Engineer: The target is a sigma 54-interacting transcriptional regulator from Enterobacteriaceae, possibly just one domain of it.

Target sequence: LNVLISGETGTGKELVAKAIHEASPRAVNPLVYLNCAALPESVAESELFGHVKGAVTGAISNRSGKFEMADNGTLFLDEIGELSLALQAKLLRVLQYGDIQRVGDDRSLRVDVRVLAAT

Starting nanobody: QVQLVESGGGLVQAGGSLRLSCAASESIDDLFAMGWFRQAPGPEREFVATIALDRGRTYYRNSVKGRFTISRDNAKNTVYLQMNNMKPEDTAVYYCAAGERYVFRNSSDVRYWGQGTQVTVSS

A model of the two together, with the target as the first chain:
Amino acid sequence: LNVLISGETGTGKELVAKAIHEASPRAVNPLVYLNCAALPESVAESELFGHVKGAVTGAISNRSGKFEMADNGTLFLDEIGELSLALQAKLLRVLQYGDIQRVGDDRSLRVDVRVLAAT
Amino acid sequence: QVQLVESGGGLVQAGGSLRLSCAASESIDDLFAMGWFRQAPGPEREFVATIALDRGRTYYRNSVKGRFTISRDNAKNTVYLQMNNMKPEDTAVYYCAAGERYVFRNSSDVRYWGQGTQVTVSS
């Protein structure tokens, strides 16, 4: 069950996200944080979904994304509106279907991630 | 085709220590984690520990946390399981595992298995 947290900037949204996670059945599993405003667009897709070796310039090794790190747990996406429209559309499909693809890889992976988003 | 070769199993007294090794036969570029499962008499292999091959994040079964440590040697494509303060219930065949997920807890997520190495903890 995914949740949107809205409110003024400050410390309250992260604390609310932590409280939601700790009160949930997923409390023993990871709570993974990502501030979308801190992402250059050139790396944002790889940060969210990971990449395989050779997928982009500078990809000398495989790298996990935030969705995989949060599998069976919770992913908190702060400032979600800062993602490009293309990434927002991809994110919506992930929320709807529960599958991700690593950048540069044709294979889909099923993930079980509760998403908490904040604006 | 990746082959995983375990070593280091054997007999140990309760409270003792044992170190398992698992070497991959060739490049593991298309693999994302390595780890260990174990099988006592019974139908299922149970998760013990994994290490992610990108950042080295580790994950443990609760009953071994604090006693077992998984680590890797990047230069040799080798993963180790240091098992301290061993108990009779740790007696099992230990299998090295590798897969395409960065964390796997279920045997269904494993793509490659080793042959297994017997670990026996005596009272």

Where is the site?

Analyst: Mostly on target loops, around K53, N62 to S64, D71 and R102 to R110, with E68 in a helix. Numbering is sequential along each chain, nanobody included. Nothing here is measured: structures and binding effects all come from computation.

Engineer: What does F32L/R111N do to the nanobody?

Analyst: It is predicted to be highly damaging. In CDR1, F32 rests against target N62 and R102, while R111 in CDR3 lies near the like-charged target R107. With both replaced, no reliable pose emerges. Losing the ring may outweigh any relief from repulsion.

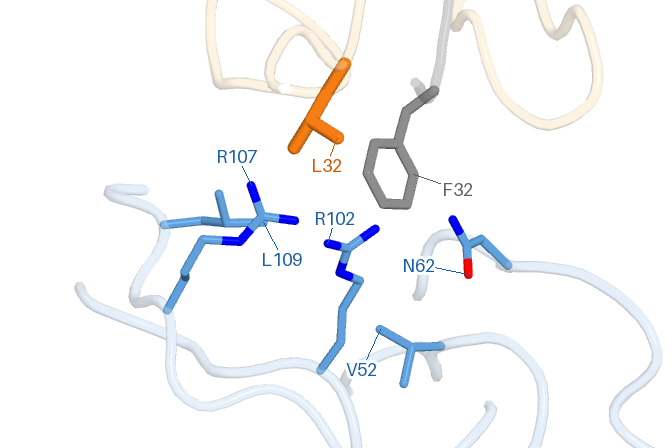
F32L near target N62 and R102, with the old side chain gray, the new one orange and target residues blue. These views use one predicted model apiece and draw its polar contacts as dashes; only those that persist from model to model count as bonds in the text.

Engineer: And D29S/R55G?

Analyst: Severely damaging in the prediction. D29 in CDR1 forms a salt bridge with target K53. R55 in CDR2 lies along target R63 despite their shared charge, and hydrogen-bonds to the S64 backbone. Both side chains shrink and the placement becomes uncertain.

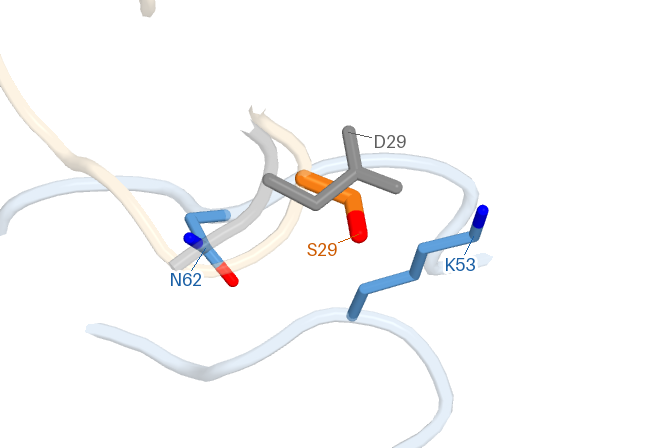
D29S beside target K53 and N62.

Engineer: What about Y102N/R105L in CDR3?

Analyst: This too is predicted to be very damaging. Y102 covers target S64 and E68, whereas R105 has no stable contact. The lost aromatic surface is a plausible cause, though not isolated.

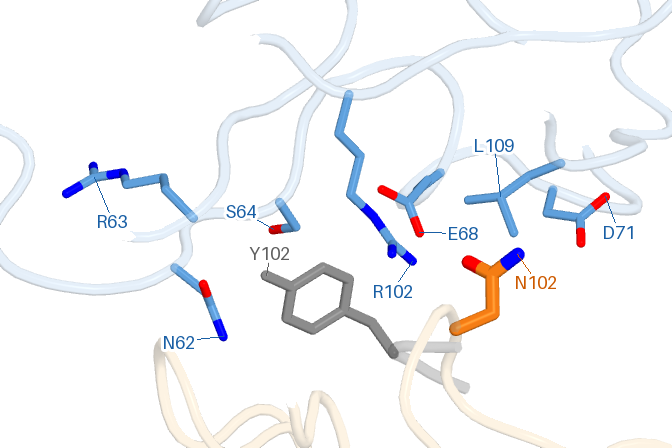
Y102N overlaid on the earlier pose, near target S64 and E68.

Engineer: How does D54W/R55L fare?

Analyst: The prediction is heavily damaging. Both CDR2 residues hydrogen-bond to target S64, and hydrophobic replacements probably suit that polar loop poorly.

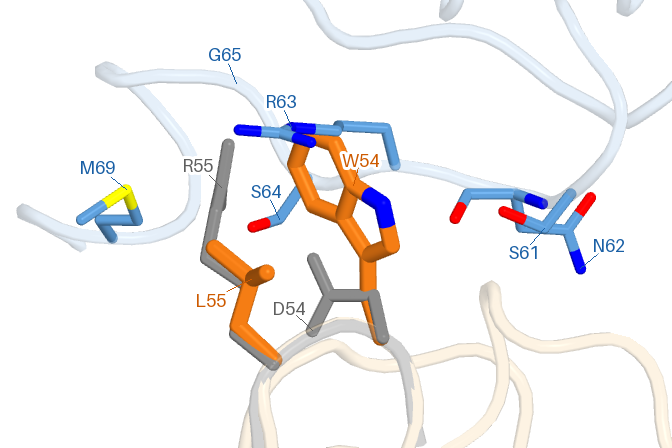
D54W/R55L overlaid on the earlier pose, near target R63 and S64.

Engineer: And F32L alone?

Analyst: It is predicted to be highly damaging by itself. Leucine stays hydrophobic but lacks the flat face that phenylalanine offers target N62 and R102, so shape appears to matter.

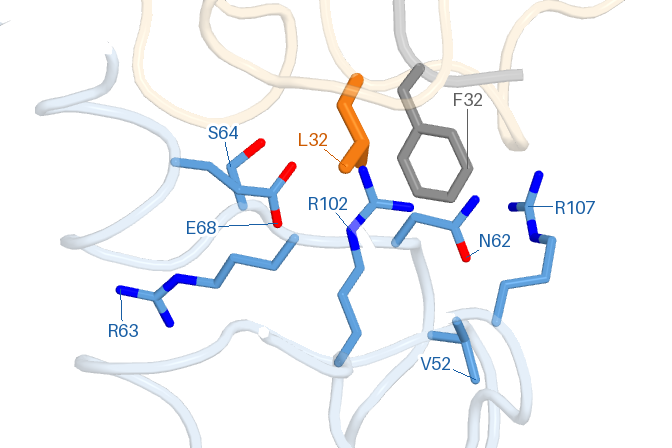
F32L among target V52, N62 and R102.

Engineer: What happens with R55V/E100H?

Analyst: Damaging is the prediction, though less drastically. Valine cannot reproduce R55's hydrogen bond, and histidine gives up the salt bridge from E100 in CDR3 to target R107. The pose is unresolved, and either could be responsible.

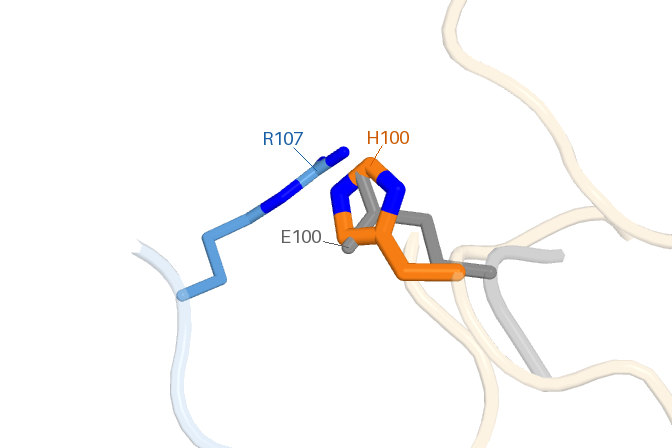
E100H beside target R107.

Engineer: What about D29S/E100F?

Analyst: That is predicted to be advantageous, and becomes the current lead. The salt bridges to target K53 and R107 go, but the backbone hydrogen bonds to N62 and R102 stay. F100 lies against target R107 and L109, where a ring can meet both arginine's flat end and a hydrocarbon side chain. Binder D30 now pairs with R107, and F32 reaches target V52. Neither replacement earns sole credit, but serine's acceptability here casts suspicion on R55G earlier.

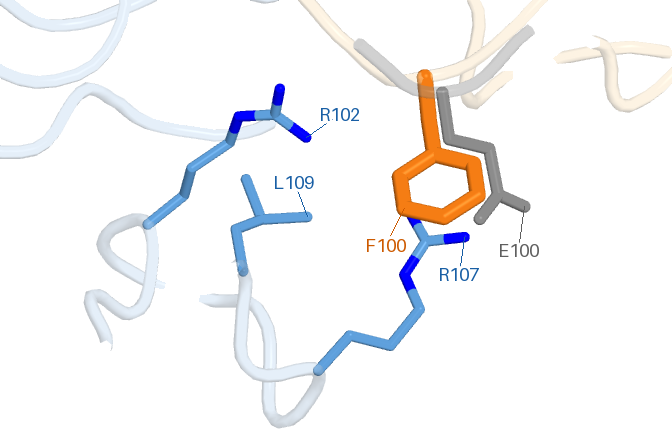
E100F with target R102, R107 and L109.

Engineer: From that lead, D30S?

Analyst: It is predicted to be severely damaging. Serine cannot keep the salt bridge to target R107, on which this lead seems to depend.

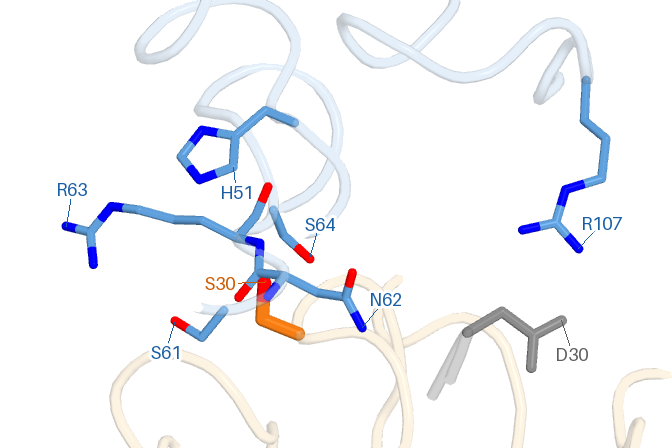
D30S overlaid on the earlier pose, with target N62 and R107.

Engineer: And S29G/F32H?

Analyst: The model predicts a strongly damaging effect. S29's backbone bonds to target N62, and F32 nestles among V52, N62, R63, S64 and R102. Glycine may loosen the loop, while histidine is a smaller, more polar ring.

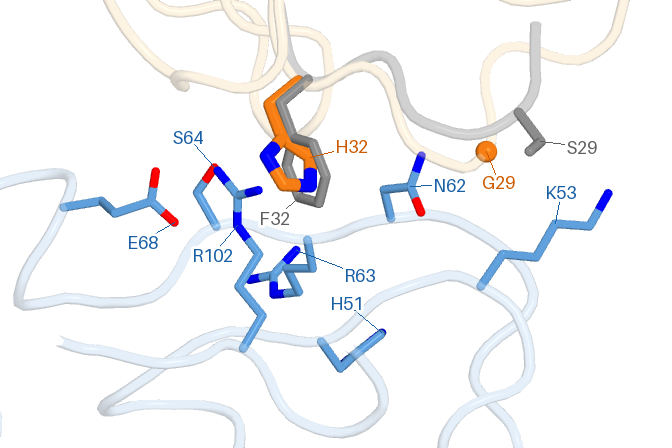
S29G/F32H overlaid on the earlier pose, near target K53, N62 and R102.

Engineer: What does D30Q/F32W do?

Analyst: It comes out as very damaging in the prediction. Glutamine removes the charge facing target R107, and tryptophan may be too bulky for F32's niche. Their effects cannot be separated.

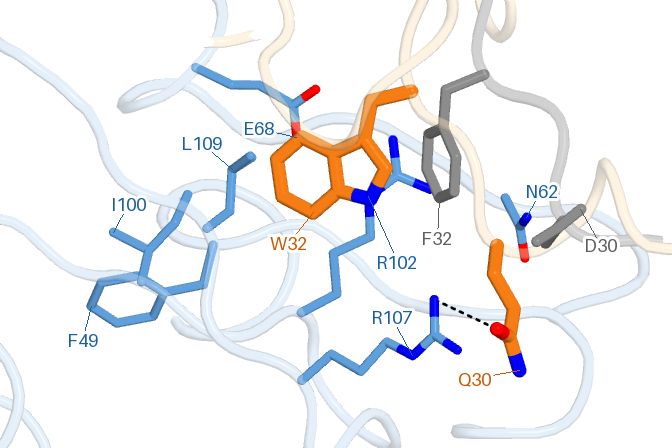
D30Q/F32W near target N62, R102 and R107.

Engineer: And F32T/D54H?

Analyst: Also predicted to be highly damaging. Threonine offers far less surface than F32, and histidine displaces an aspartate that touches target R63 and bonds to the S64 backbone. No dependable arrangement remains.

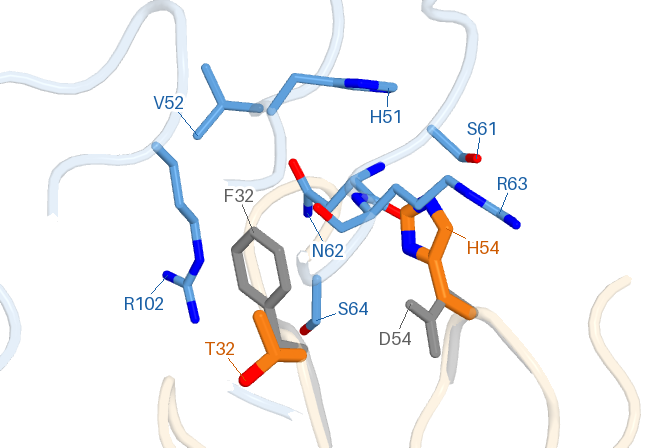
F32T/D54H overlaid on the earlier pose, near target V52, R63 and S64.

Engineer: How about S29K/D54Q?

Analyst: The predicted effect is severely damaging. Lysine at S29's place beside target N62 could repel nearby K53, while glutamine lengthens and neutralizes the side chain next to R63. Both changes make the binder more positive against a basic surface.

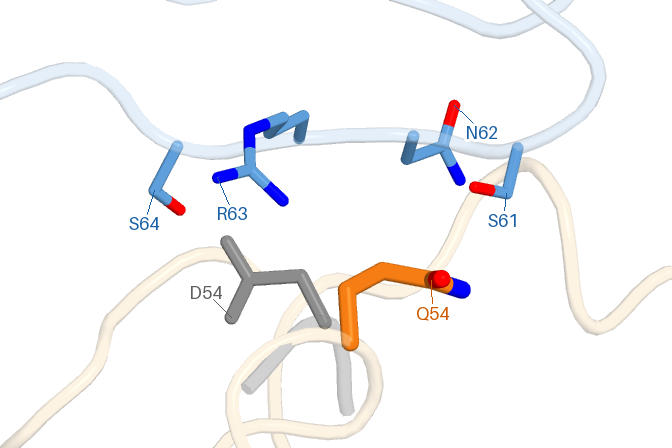
D54Q overlaid on the earlier pose, near target R63 and S64.

Engineer: What about S29G/F32M?

Analyst: That pair is predicted to be very damaging. Flexible methionine may not reproduce the ring's fit between target V52 and R102, although the accompanying glycine clouds that inference.

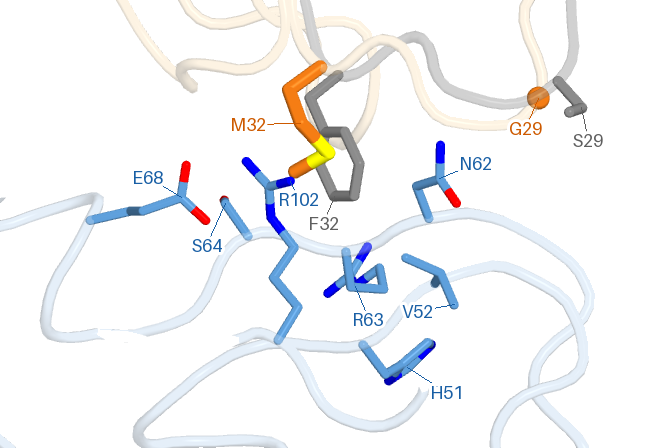
S29G/F32M near target V52, N62 and R102.

Engineer: And L31F/V103R?

Analyst: It is predicted to be advantageous, making it the current lead. The direct contacts hardly explain why: L31 in CDR1 has a backbone bond to target N62, F31 only grazes that residue, and position 103 in CDR3 has no lasting contact either way. Elsewhere, binder D30 switches from target R107 to K53, and R55 leaves M69. Binder R105 now bonds to the target's D71 backbone and leans on N72. The loops may be settling differently.

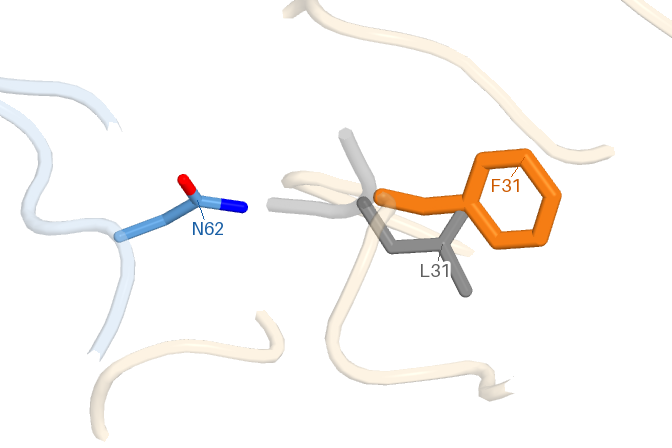
L31F beside target N62.

Engineer: What follows from F31H?

Analyst: A heavily damaging prediction. Losing such a light touch on target N62 seems insufficient to explain it. Perhaps a hydrophobic residue here supports CDR1's shape.

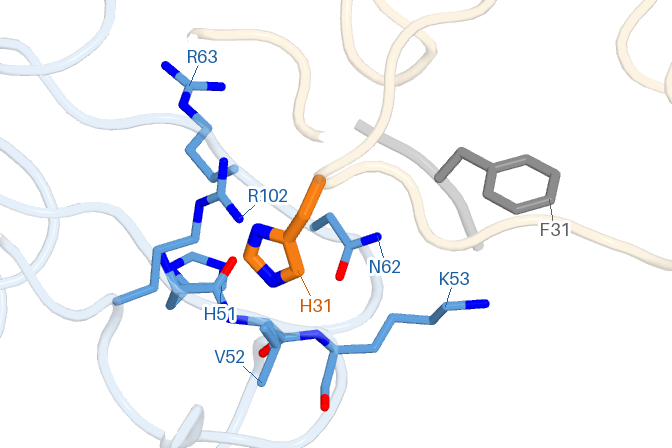
F31H overlaid on the earlier pose, near target K53 and N62.

Engineer: And R111D?

Analyst: The replacement is predicted to be advantageous and joins the current lead. Neither side chain makes a steady target contact here. The charge reversal might suit the arginine-rich site at longer range, since R111 starts out near target R107.

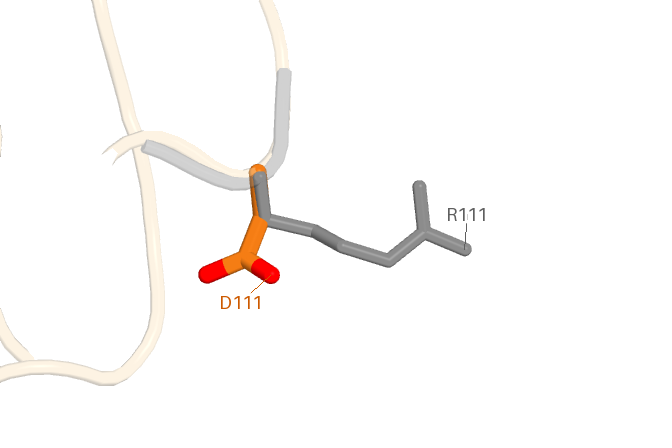
R111D, with no target residue close enough to draw.

Engineer: What does F32D/F100S do?

Analyst: It is predicted to be severely damaging. The rings against target V52, N62, S64, R102 and R107 give way to small polar groups, and the pose turns unreliable. An acid near arginines apparently cannot compensate.

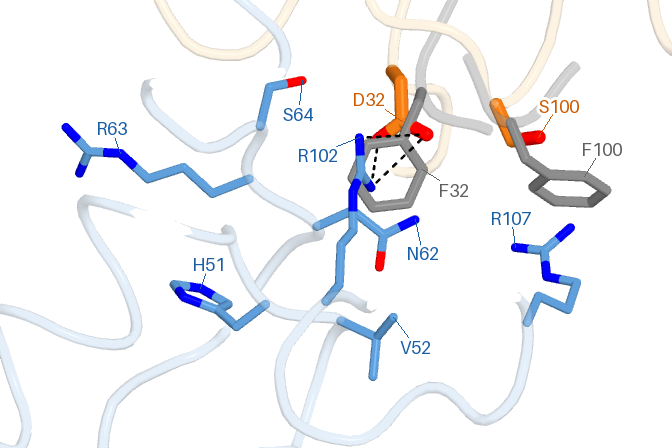
F32D/F100S near target V52, R102 and R107.

Engineer: And D30S on this lead?

Analyst: Here it is predicted to be tolerated, with essentially no change, so the lead keeps D30. The salt bridge to target K53 disappears and serine just brushes N62. Earlier, the same replacement broke a bridge to R107, so its cost seems to depend on the partner and the surrounding interface.

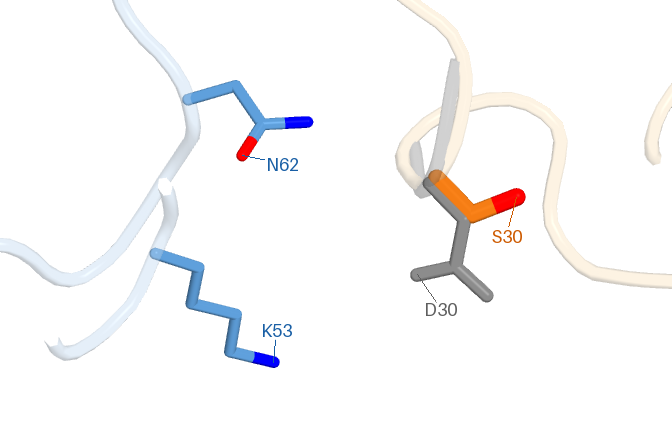
D30S with target K53 and N62.

Engineer: Which design is best overall?

Analyst: The one carrying D29S/L31F/E100F/V103R/R111D. It is predicted to be far better than the start, with a confidently modelled interface.

Final sequence: QVQLVESGGGLVQAGGSLRLSCAASESISDFFAMGWFRQAPGPEREFVATIALDRGRTYYRNSVKGRFTISRDNAKNTVYLQMNNMKPEDTAVYYCAAGFRYRFRNSSDVDYWGQGTQVTVSS

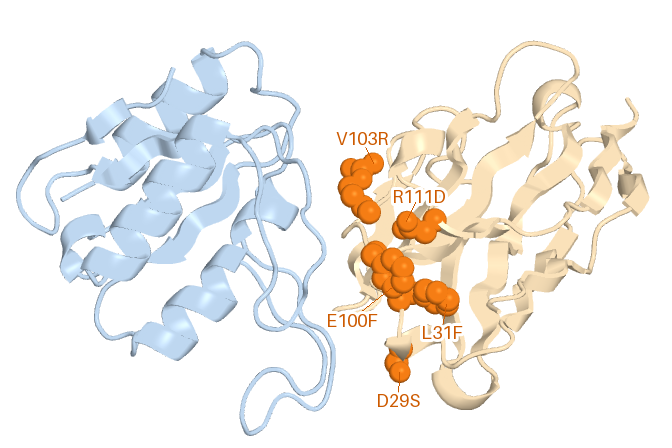
The final complex, target pale blue and binder pale orange, with changed side chains as orange spheres.

Engineer: What does this target want from a binder?

Analyst: The predictions favor aromatic rings against its polar, basic surface: binder F32 against target V52, N62, S64 and R102, F100 against R107, and Y102 across S64, E68 and M69. Only F32 has support from a single replacement.

Around them, they favor polar anchors. Binder D54 and R55 hold target R63 and the S64 backbone, S29 bonds to K53 and N62, and R101 and R105 reach the backbones of R110 and D71. D30 pairs with K53 but looks dispensable in the final setting. Away from close contact, they favor a hydrophobic residue at binder position 31 and an acid at 111.

They disfavor replacing F32 or putting histidine at 31. With less certainty, since those replacements come in pairs, they also disfavor changing D54 or R55, glycine or lysine at 29, and small polar residues at 100 or 102.